The target was a polyhydroxyalkanoic acid system family protein from Burkholderiales.

Target sequence: MPVLHIRRSHALGLDRARELAARWTAEAEARFGMRCSPQPGEGADIVRFQRSGVQGELRVAADCFSLEARLGLVLGAFAPRIQAEIEANLDQLLAGEAGLPPATP

Starting antibody Fv, numbered sequentially along each chain: VH: EVQLQQSGAELVRPGALVKLSCKASGFNVRIFFMHWVKQRPEQGLEWIGRIFAYLGAIIYDPKFQGKASITADTSSNTAYLQLSSLTSEDTAVYYCARLTYYKGRPTMDYWGQGTSVTVSS VL: DIQMTQSPASLSVSVGETVTITCRASENIDNYLAWYQQKQGKSPQLLVYAASNLADGVPSRFSGSGSGTQYSLKINSLQSEDFGNYYCQHYGNDPPYTFGGGTKLEIK

Computed backbone of the complex, before any changes:
């Protein structure tokens, strides 16, 4: 069973990181049927996520995002592609938030 | 378009409790920081606190601990400010505001119209 | 807590003059600063974000500058609609997100 590990450093601070994580996980809930359970913490939050064939957690800190996911049989066959897509999405999100105004709501 | 519509003026007695509302349209209250600001007559602006409903995370200025209670109802897309044990010092206009990020920096870009609270005997 | 010292507290000037309003933060706030205009009986409106960027629809006669602990709002060639109150506000990761004491800009 493949396990994905994705980590990205940033300098956003905890509140900005929380806003991005909320937006990202709300998209996962809406588009992929993910059930997300955020737990606030002092200095870092943990967002546990799951659906059929996926479970893991996203750690949200002032200076990094850390994601760990376990993939079931079907999605595990595509683990390298799934990891690359998540990494590209996260890189794009971090670049967009650092240099551009927010999109209209 | 983004709008914040606040509840109407309140005339209340000392010691009472009041709950003010701030209904958002054009964005989802759940995933934005929502702030409350106090302005006494002919005086400046005081930050009360904020809520991030996604996490249930609430922070107050220490001056308002025990006085103010900030909540949100994501199903009605509405933030609330409750003020307890009212005194004449609570007579003010109360604003809600949305925080957003431009070029990586937060700012309050949209404000409600304000709710006047008058505490009199 | 970060304290914001805004000056002057009031200013009496004529249309067409240029004014500068300053805010000093008690510690470095890394351009985590906004300026607001509040006209009588109205809610505050964003003028400047991130210390130096004009909000949409704000006339170019307004400008913000500064870094570290020292920030300024400049209004060139004042118009009659510019009179009112001005506030700075900081935000970072450390609440409370306090405002400056305000500057009342009046017609001379």

Nothing was tested at the bench; all structures and effects on binding were a model's predictions.

## Trial 1: Heavy-chain 27

Heavy-chain F27->V shrank a CDR-H1 residue that had no consistent contact with the target. Predicted binding was weaker, and the starting design remained the template. The variant could not be placed reliably, so contacts offered no explanation, though the phenylalanine may have supported the loop from within.

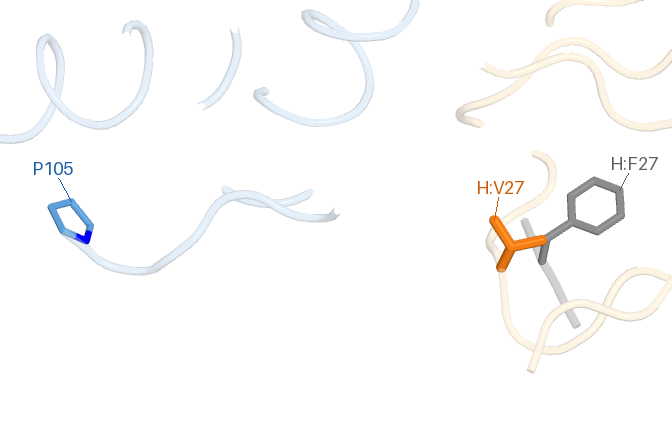
Heavy-chain F27->V, with the old side chain in gray, the new one in orange and target P105 in blue. Dashes in these pictures mark polar contacts in a single prediction; the text counts only contacts that most of the models share.

## Trial 2: Heavy-chain 52 and 54

Heavy-chain F52->L + Y54->T removed two rings from CDR-H2. F52 had rested on target R18 and A22, while Y54 lay against target A22 and P38 and hydrogen-bonded to T25. The pair was far inferior by the score. No dependable complex emerged; the smaller side chains probably covered the target helix poorly, but their effects could not be separated.

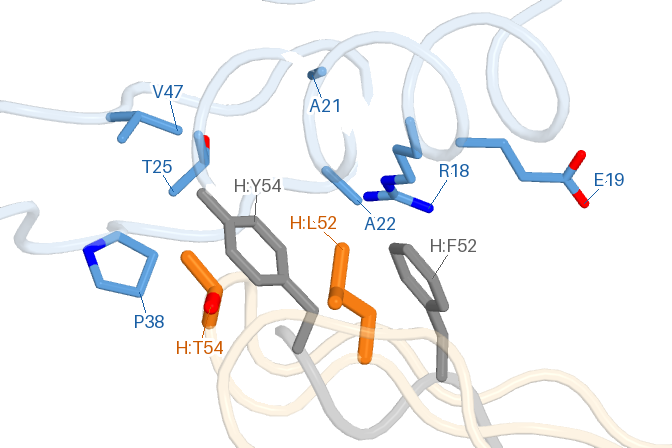
Heavy-chain F52->L + Y54->T, with target residues including R18, A22, T25 and P38.

## Trial 3: Heavy-chain 33 and 101

In heavy-chain F33->L + Y101->F, the first edit replaced a ring lying against target D15, and the second took the hydroxyl from a ring touching target R16 and E19. Predicted binding was much weaker. The binder's position became uncertain, and either the lost ring or the lost hydrogen-bonding group could have been responsible.

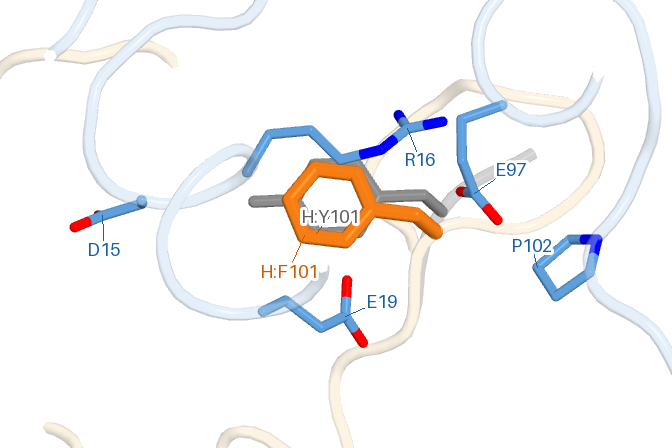
Heavy-chain Y101->F, laid onto the template's pose, with target residues including R16 and E19.

## Trial 4: Heavy-chain 102 and light-chain 93

Heavy-chain Y102->G + light-chain N93->D altered CDR-H3 and CDR-L3 residues that had no steady hold on the target. Predicted binding was stronger, and both edits entered the template. The glycine only grazed target L100, P101 and P102, and the aspartate found no regular partner. Removing a bulky ring may have let CDR-H3 settle beside the target's C-terminal tail, but neither edit was tested alone.

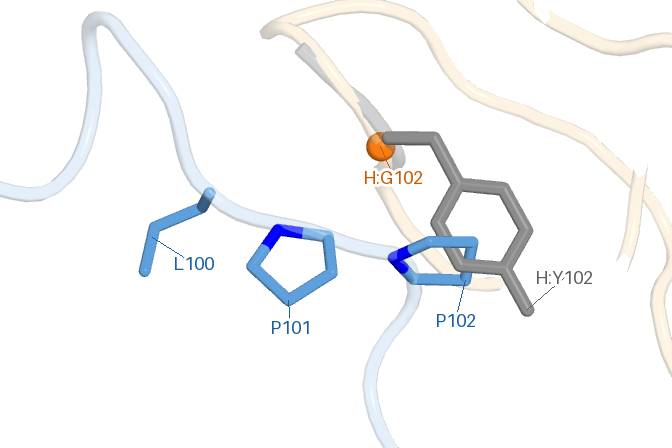
Heavy-chain Y102->G, with target L100, P101 and P102.

## Trial 5: Heavy-chain 103

Heavy-chain K103->R kept the positive charge at a position that shared a backbone-to-backbone hydrogen bond with target L100. The variant was about level by the score and was not kept. In a shifted pose, the arginine brushed target R23, G96 and E97, and heavy-chain Y101 gained a backbone hydrogen bond with target E19. The gains and losses may simply have cancelled.

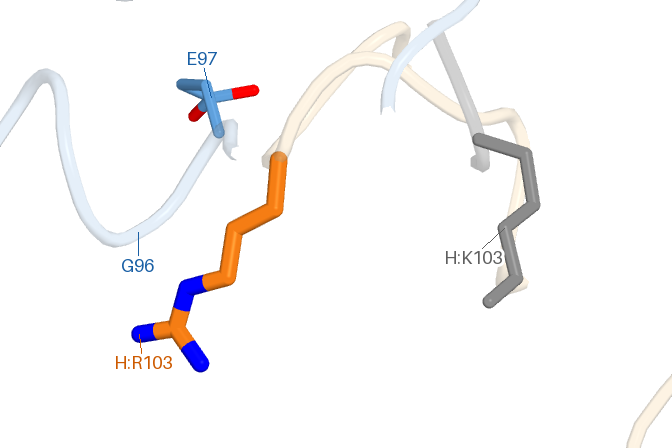
Heavy-chain K103->R, with target G96 and E97 and the template laid onto the new pose.

## Trial 6: Heavy-chain 33 and 102

Heavy-chain F33->L + G102->Y removed the ring against target D15 and restored tyrosine where glycine had skimmed target L100, P101 and P102. By the score, the result was far inferior, and it had no reliable binding geometry. Reversing part of trial 4 may have contributed, but two large losses now shared F33->L, suggesting that leucine was a poor substitute for that ring.

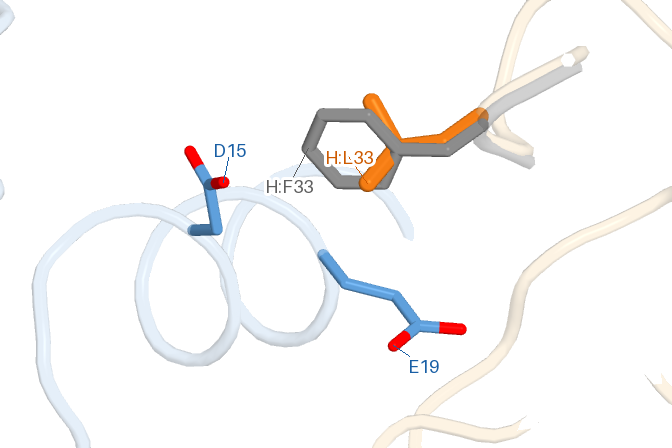
Heavy-chain F33->L, laid onto the template's pose, with target D15 and E19.

## Trial 7: Heavy-chain 55

Heavy-chain L55->F enlarged a CDR-H2 side chain nestled among target R18, P38, P40 and D45. This gave stronger predicted binding and became the template. The phenylalanine kept target R18, P38 and D45 and exchanged P40 for V47. The pose shifted, bringing light-chain D93 near the similarly charged target D15. The broad ring probably filled the space between the target's helix and strands well enough to outweigh any repulsion.

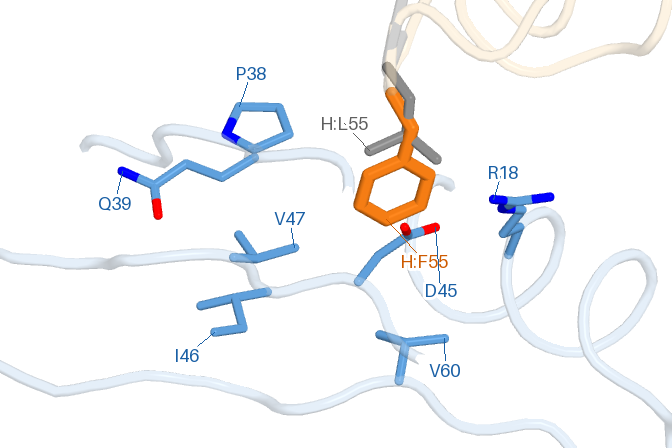
Heavy-chain L55->F, with target residues including R18, P38, D45 and V47.

## Trial 8: Heavy-chain 50 and 102

Next came heavy-chain R50->Q + G102->F. The arginine had formed a salt bridge with target D15 while sitting near the positive target R18; the glycine had no persistent contact in this template. Predicted binding weakened. The binder adopted a different pose, with the glutamine just reaching target V74 and the phenylalanine making no steady contact. The salt bridge may have helped orient the binder, although added bulk in CDR-H3 could also have mattered.

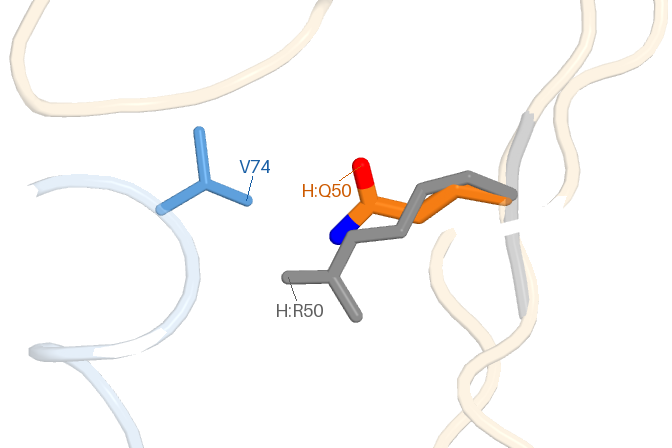
Heavy-chain R50->Q, with target V74 and the template laid onto the new pose.

## Trial 9: Heavy-chain 55 and light-chain 93

Heavy-chain F55->Y + light-chain D93->N added a hydroxyl to the ring touching target R18, P38, D45 and V47, and neutralized the charge near target D15. Predicted binding was far weaker. The model found no convincing arrangement for the complex. Since the starting design had accommodated the asparagine, suspicion fell more on the hydroxyl, which might have been costly to bury near target V47.

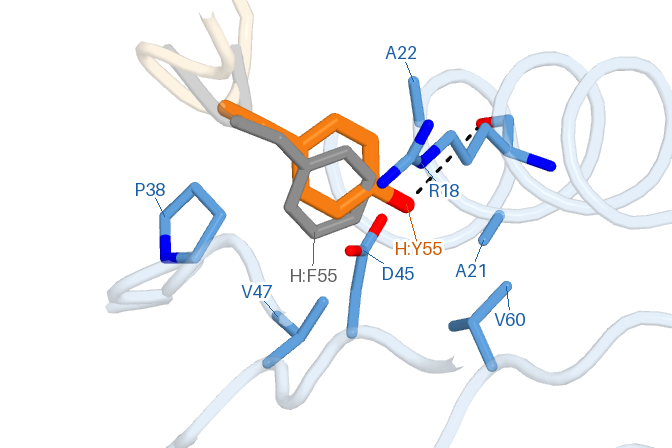
Heavy-chain F55->Y, with target residues including R18, P38, D45 and V47.

## Trial 10: Heavy-chain 54

Heavy-chain Y54->M replaced the tyrosine that covered target A22 and P38 and hydrogen-bonded to T25. This single edit proved far inferior by the score, leaving no trustworthy pose. A flexible methionine offered neither a flat ring nor a hydroxyl, and the site apparently depended on one or both.

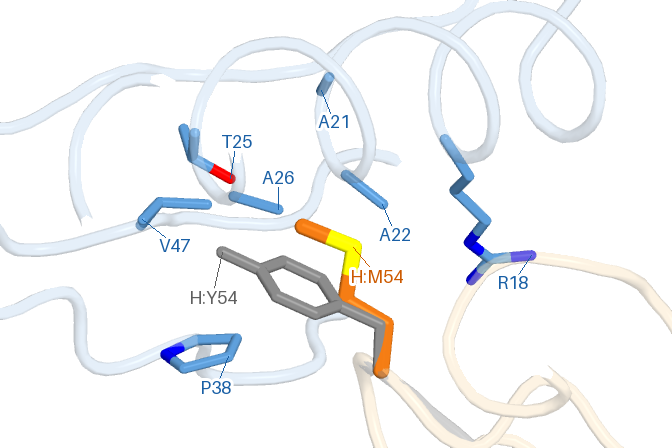
Heavy-chain Y54->M, laid onto the template's pose, with target residues including A22, T25 and P38.

## Trial 11: Heavy-chain 52 and light-chain 92

Heavy-chain F52->V + light-chain G92->T changed a ring spanning target R18, E19 and A22 and a glycine without stable target contacts. Much weaker predicted binding followed, and the binder could not be positioned with confidence. Valine was probably too short to cover that stretch of helix, though threonine might also have strained CDR-L3.

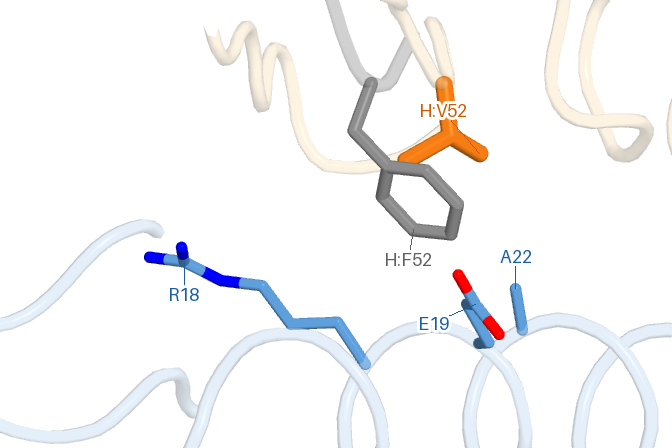
Heavy-chain F52->V, with target R18, E19 and A22.

## Trial 12: Heavy-chain 31

Heavy-chain I31->V trimmed one carbon from a side chain resting on target A22. The variant was inferior by the score. Valine still touched target A22, but the pose shifted and light-chain D93 moved away from target D15. Those contacts did not explain the loss; isoleucine may just have fitted more snugly.

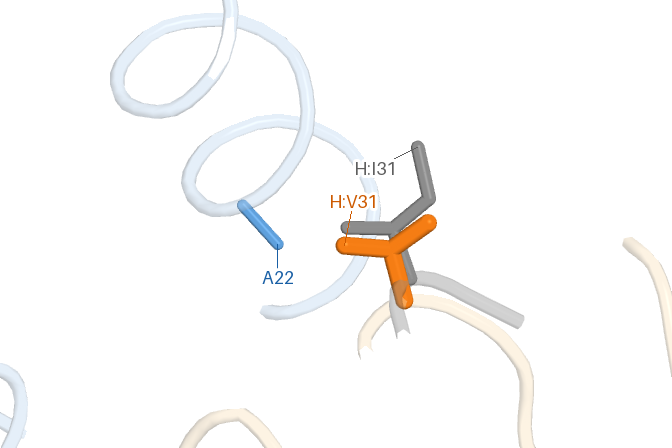
Heavy-chain I31->V, with target A22.

## Trial 13: Heavy-chain 52 and light-chain 93

Heavy-chain F52->Y + light-chain D93->A put a hydroxyl on the ring over target R18, E19 and A22 and removed the carboxylate near target D15. Predicted binding came out far weaker, with no well-defined complex. The hydroxyl may have crowded the helix. However, trial 9 had also removed light-chain D93, so that aspartate might have mattered more than its contacts suggested.

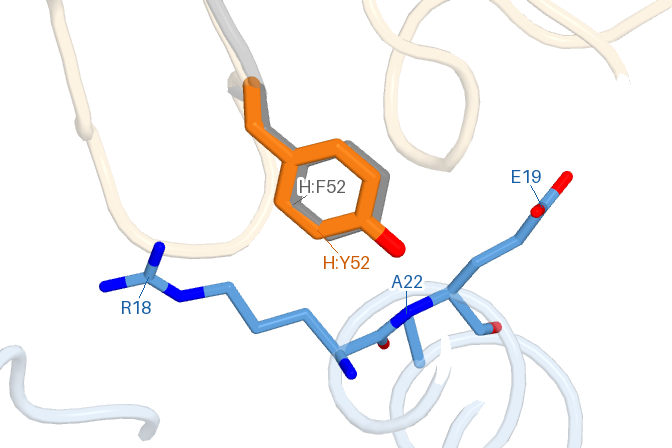
Heavy-chain F52->Y, laid onto the template's pose, with target R18, E19 and A22.

## Trial 14: Heavy-chain 50 and 103

Heavy-chain R50->N + K103->A removed two positive charges: the arginine paired with target D15 near R18, and the lysine lightly touching target L100. The design was far inferior by the score, and its placement was unresolved. As in trial 8, losing the salt bridge was a plausible cause, but again a second edit clouded the reading.

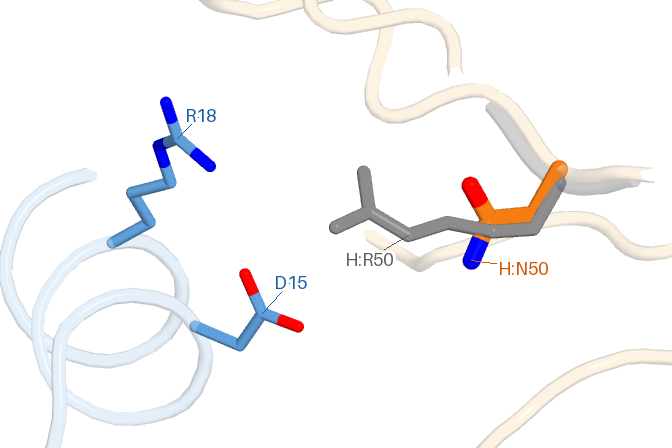
Heavy-chain R50->N, with target D15 and R18.

## Trial 15: Heavy-chain 57 and 99

Heavy-chain A57->L + L99->R replaced an alanine that scarcely reached target R18 and a leucine with no lasting target contact. Predicted binding grew stronger, and both edits were carried forward. The new leucine lay against target R18 and P40. The arginine formed salt bridges with target D15 and E19 and also leaned on E19, as heavy-chain F33 now did. Better coverage and charge pairing with the acidic patch could each have helped, in unknown proportions.

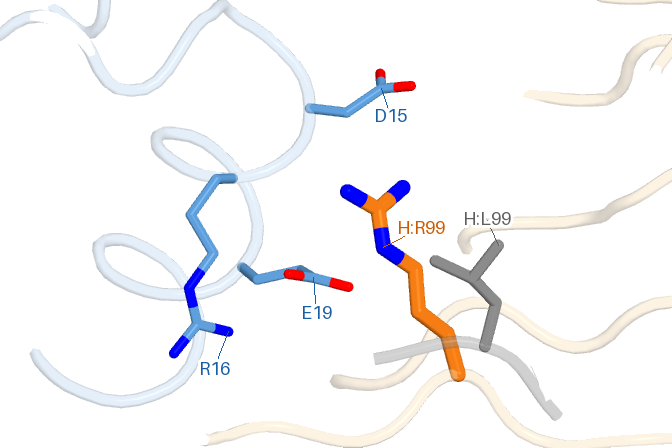
Heavy-chain L99->R, with target D15, R16 and E19.

## Trial 16: Heavy-chain 103

Heavy-chain K103->R was tried on the new template, where the lysine made only glancing contact with target G96 and L100. Predicted binding was essentially unchanged, so the lysine stayed. The arginine grazed target L100, while heavy-chain R99 lost its salt bridge to target D15 and its packing against E19. Why those losses cost so little was unclear.

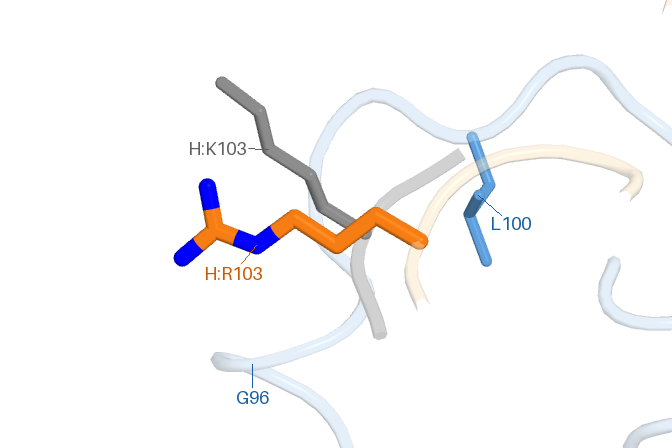
Heavy-chain K103->R, with target G96 and L100.

## Trial 17: Heavy-chain 52 and 100

Heavy-chain F52->L + T100->S exchanged the ring on target R18, E19 and A22 and shortened a CDR-H3 residue with no consistent target partner. The outcome was weaker predicted binding, and the template stood. Leucine retained only target R18, serine brushed target R16 and E19, and heavy-chain R99 no longer packed against target E19. Reduced coverage of the helix seemed the likeliest cause, though the serine could have contributed.

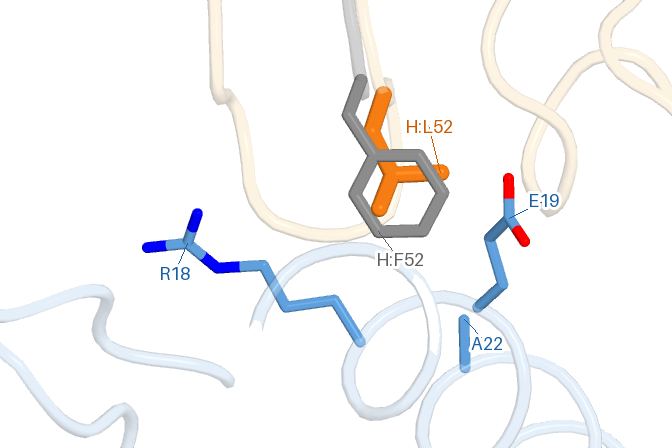
Heavy-chain F52->L, with target R18, E19 and A22.

## What the predictions favored

The best design came from trial 15 and carried heavy-chain L55->F + A57->L + L99->R + Y102->G with light-chain N93->D. It was far superior to the start by the score, although confidence in its modelled interface was only moderate.

Final design: VH: EVQLQQSGAELVRPGALVKLSCKASGFNVRIFFMHWVKQRPEQGLEWIGRIFAYFGLIIYDPKFQGKASITADTSSNTAYLQLSSLTSEDTAVYYCARRTYGKGRPTMDYWGQGTSVTVSS VL: DIQMTQSPASLSVSVGETVTITCRASENIDNYLAWYQQKQGKSPQLLVYAASNLADGVPSRFSGSGSGTQYSLKINSLQSEDFGNYYCQHYGDDPPYTFGGGTKLEIK

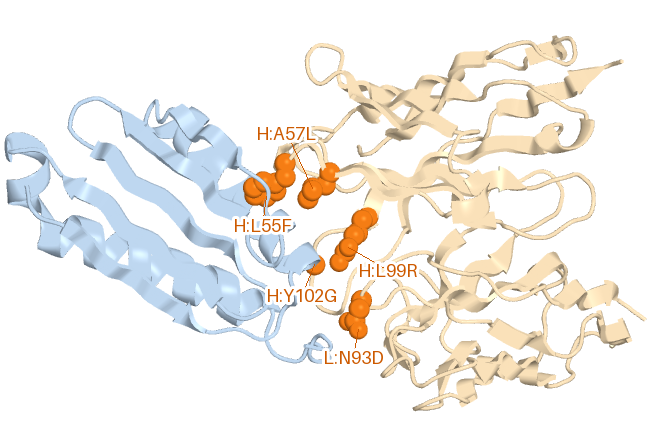
The whole final complex, with the target in pale blue, the binder in pale orange and side chains that differ from the start as orange spheres.

The predictions favored an aromatic CDR-H2 spread over the target's helix and neighboring strands. Heavy-chain F52 covered target R18, E19 and A22, heavy-chain Y54 hydrogen-bonded to target T25, and heavy-chain F55 reached target V47. Aliphatic heavy-chain I31 and L57 extended that surface. Single edits supported heavy-chain I31, Y54 and F55 directly, whereas the case for F52 and L57 rested on paired edits.

The target's acidic residues were best met by arginine: heavy-chain R50 at target D15, and heavy-chain R99 at target D15 and E19, with the rings of heavy-chain F33 and Y101 alongside. Heavy-chain R30 paired with target E29, and heavy-chain R105 and light-chain D30 and Y32 hydrogen-bonded to the target's tail, but none of these four was varied. Glycine at heavy-chain 102 was favored together with aspartate at light-chain 93, while lysine and arginine served about equally at heavy-chain 103.

On the heavy chain, the predictions argued against shortening I31 or replacing Y54 with methionine. Less directly, they disfavored removing the rings at 33 and 52, adding hydroxyls at 52 and 55, neutralizing R50 or returning bulk to 102. Overall, they favored close-fitting rings over the helix and positive charge facing its acidic side chains.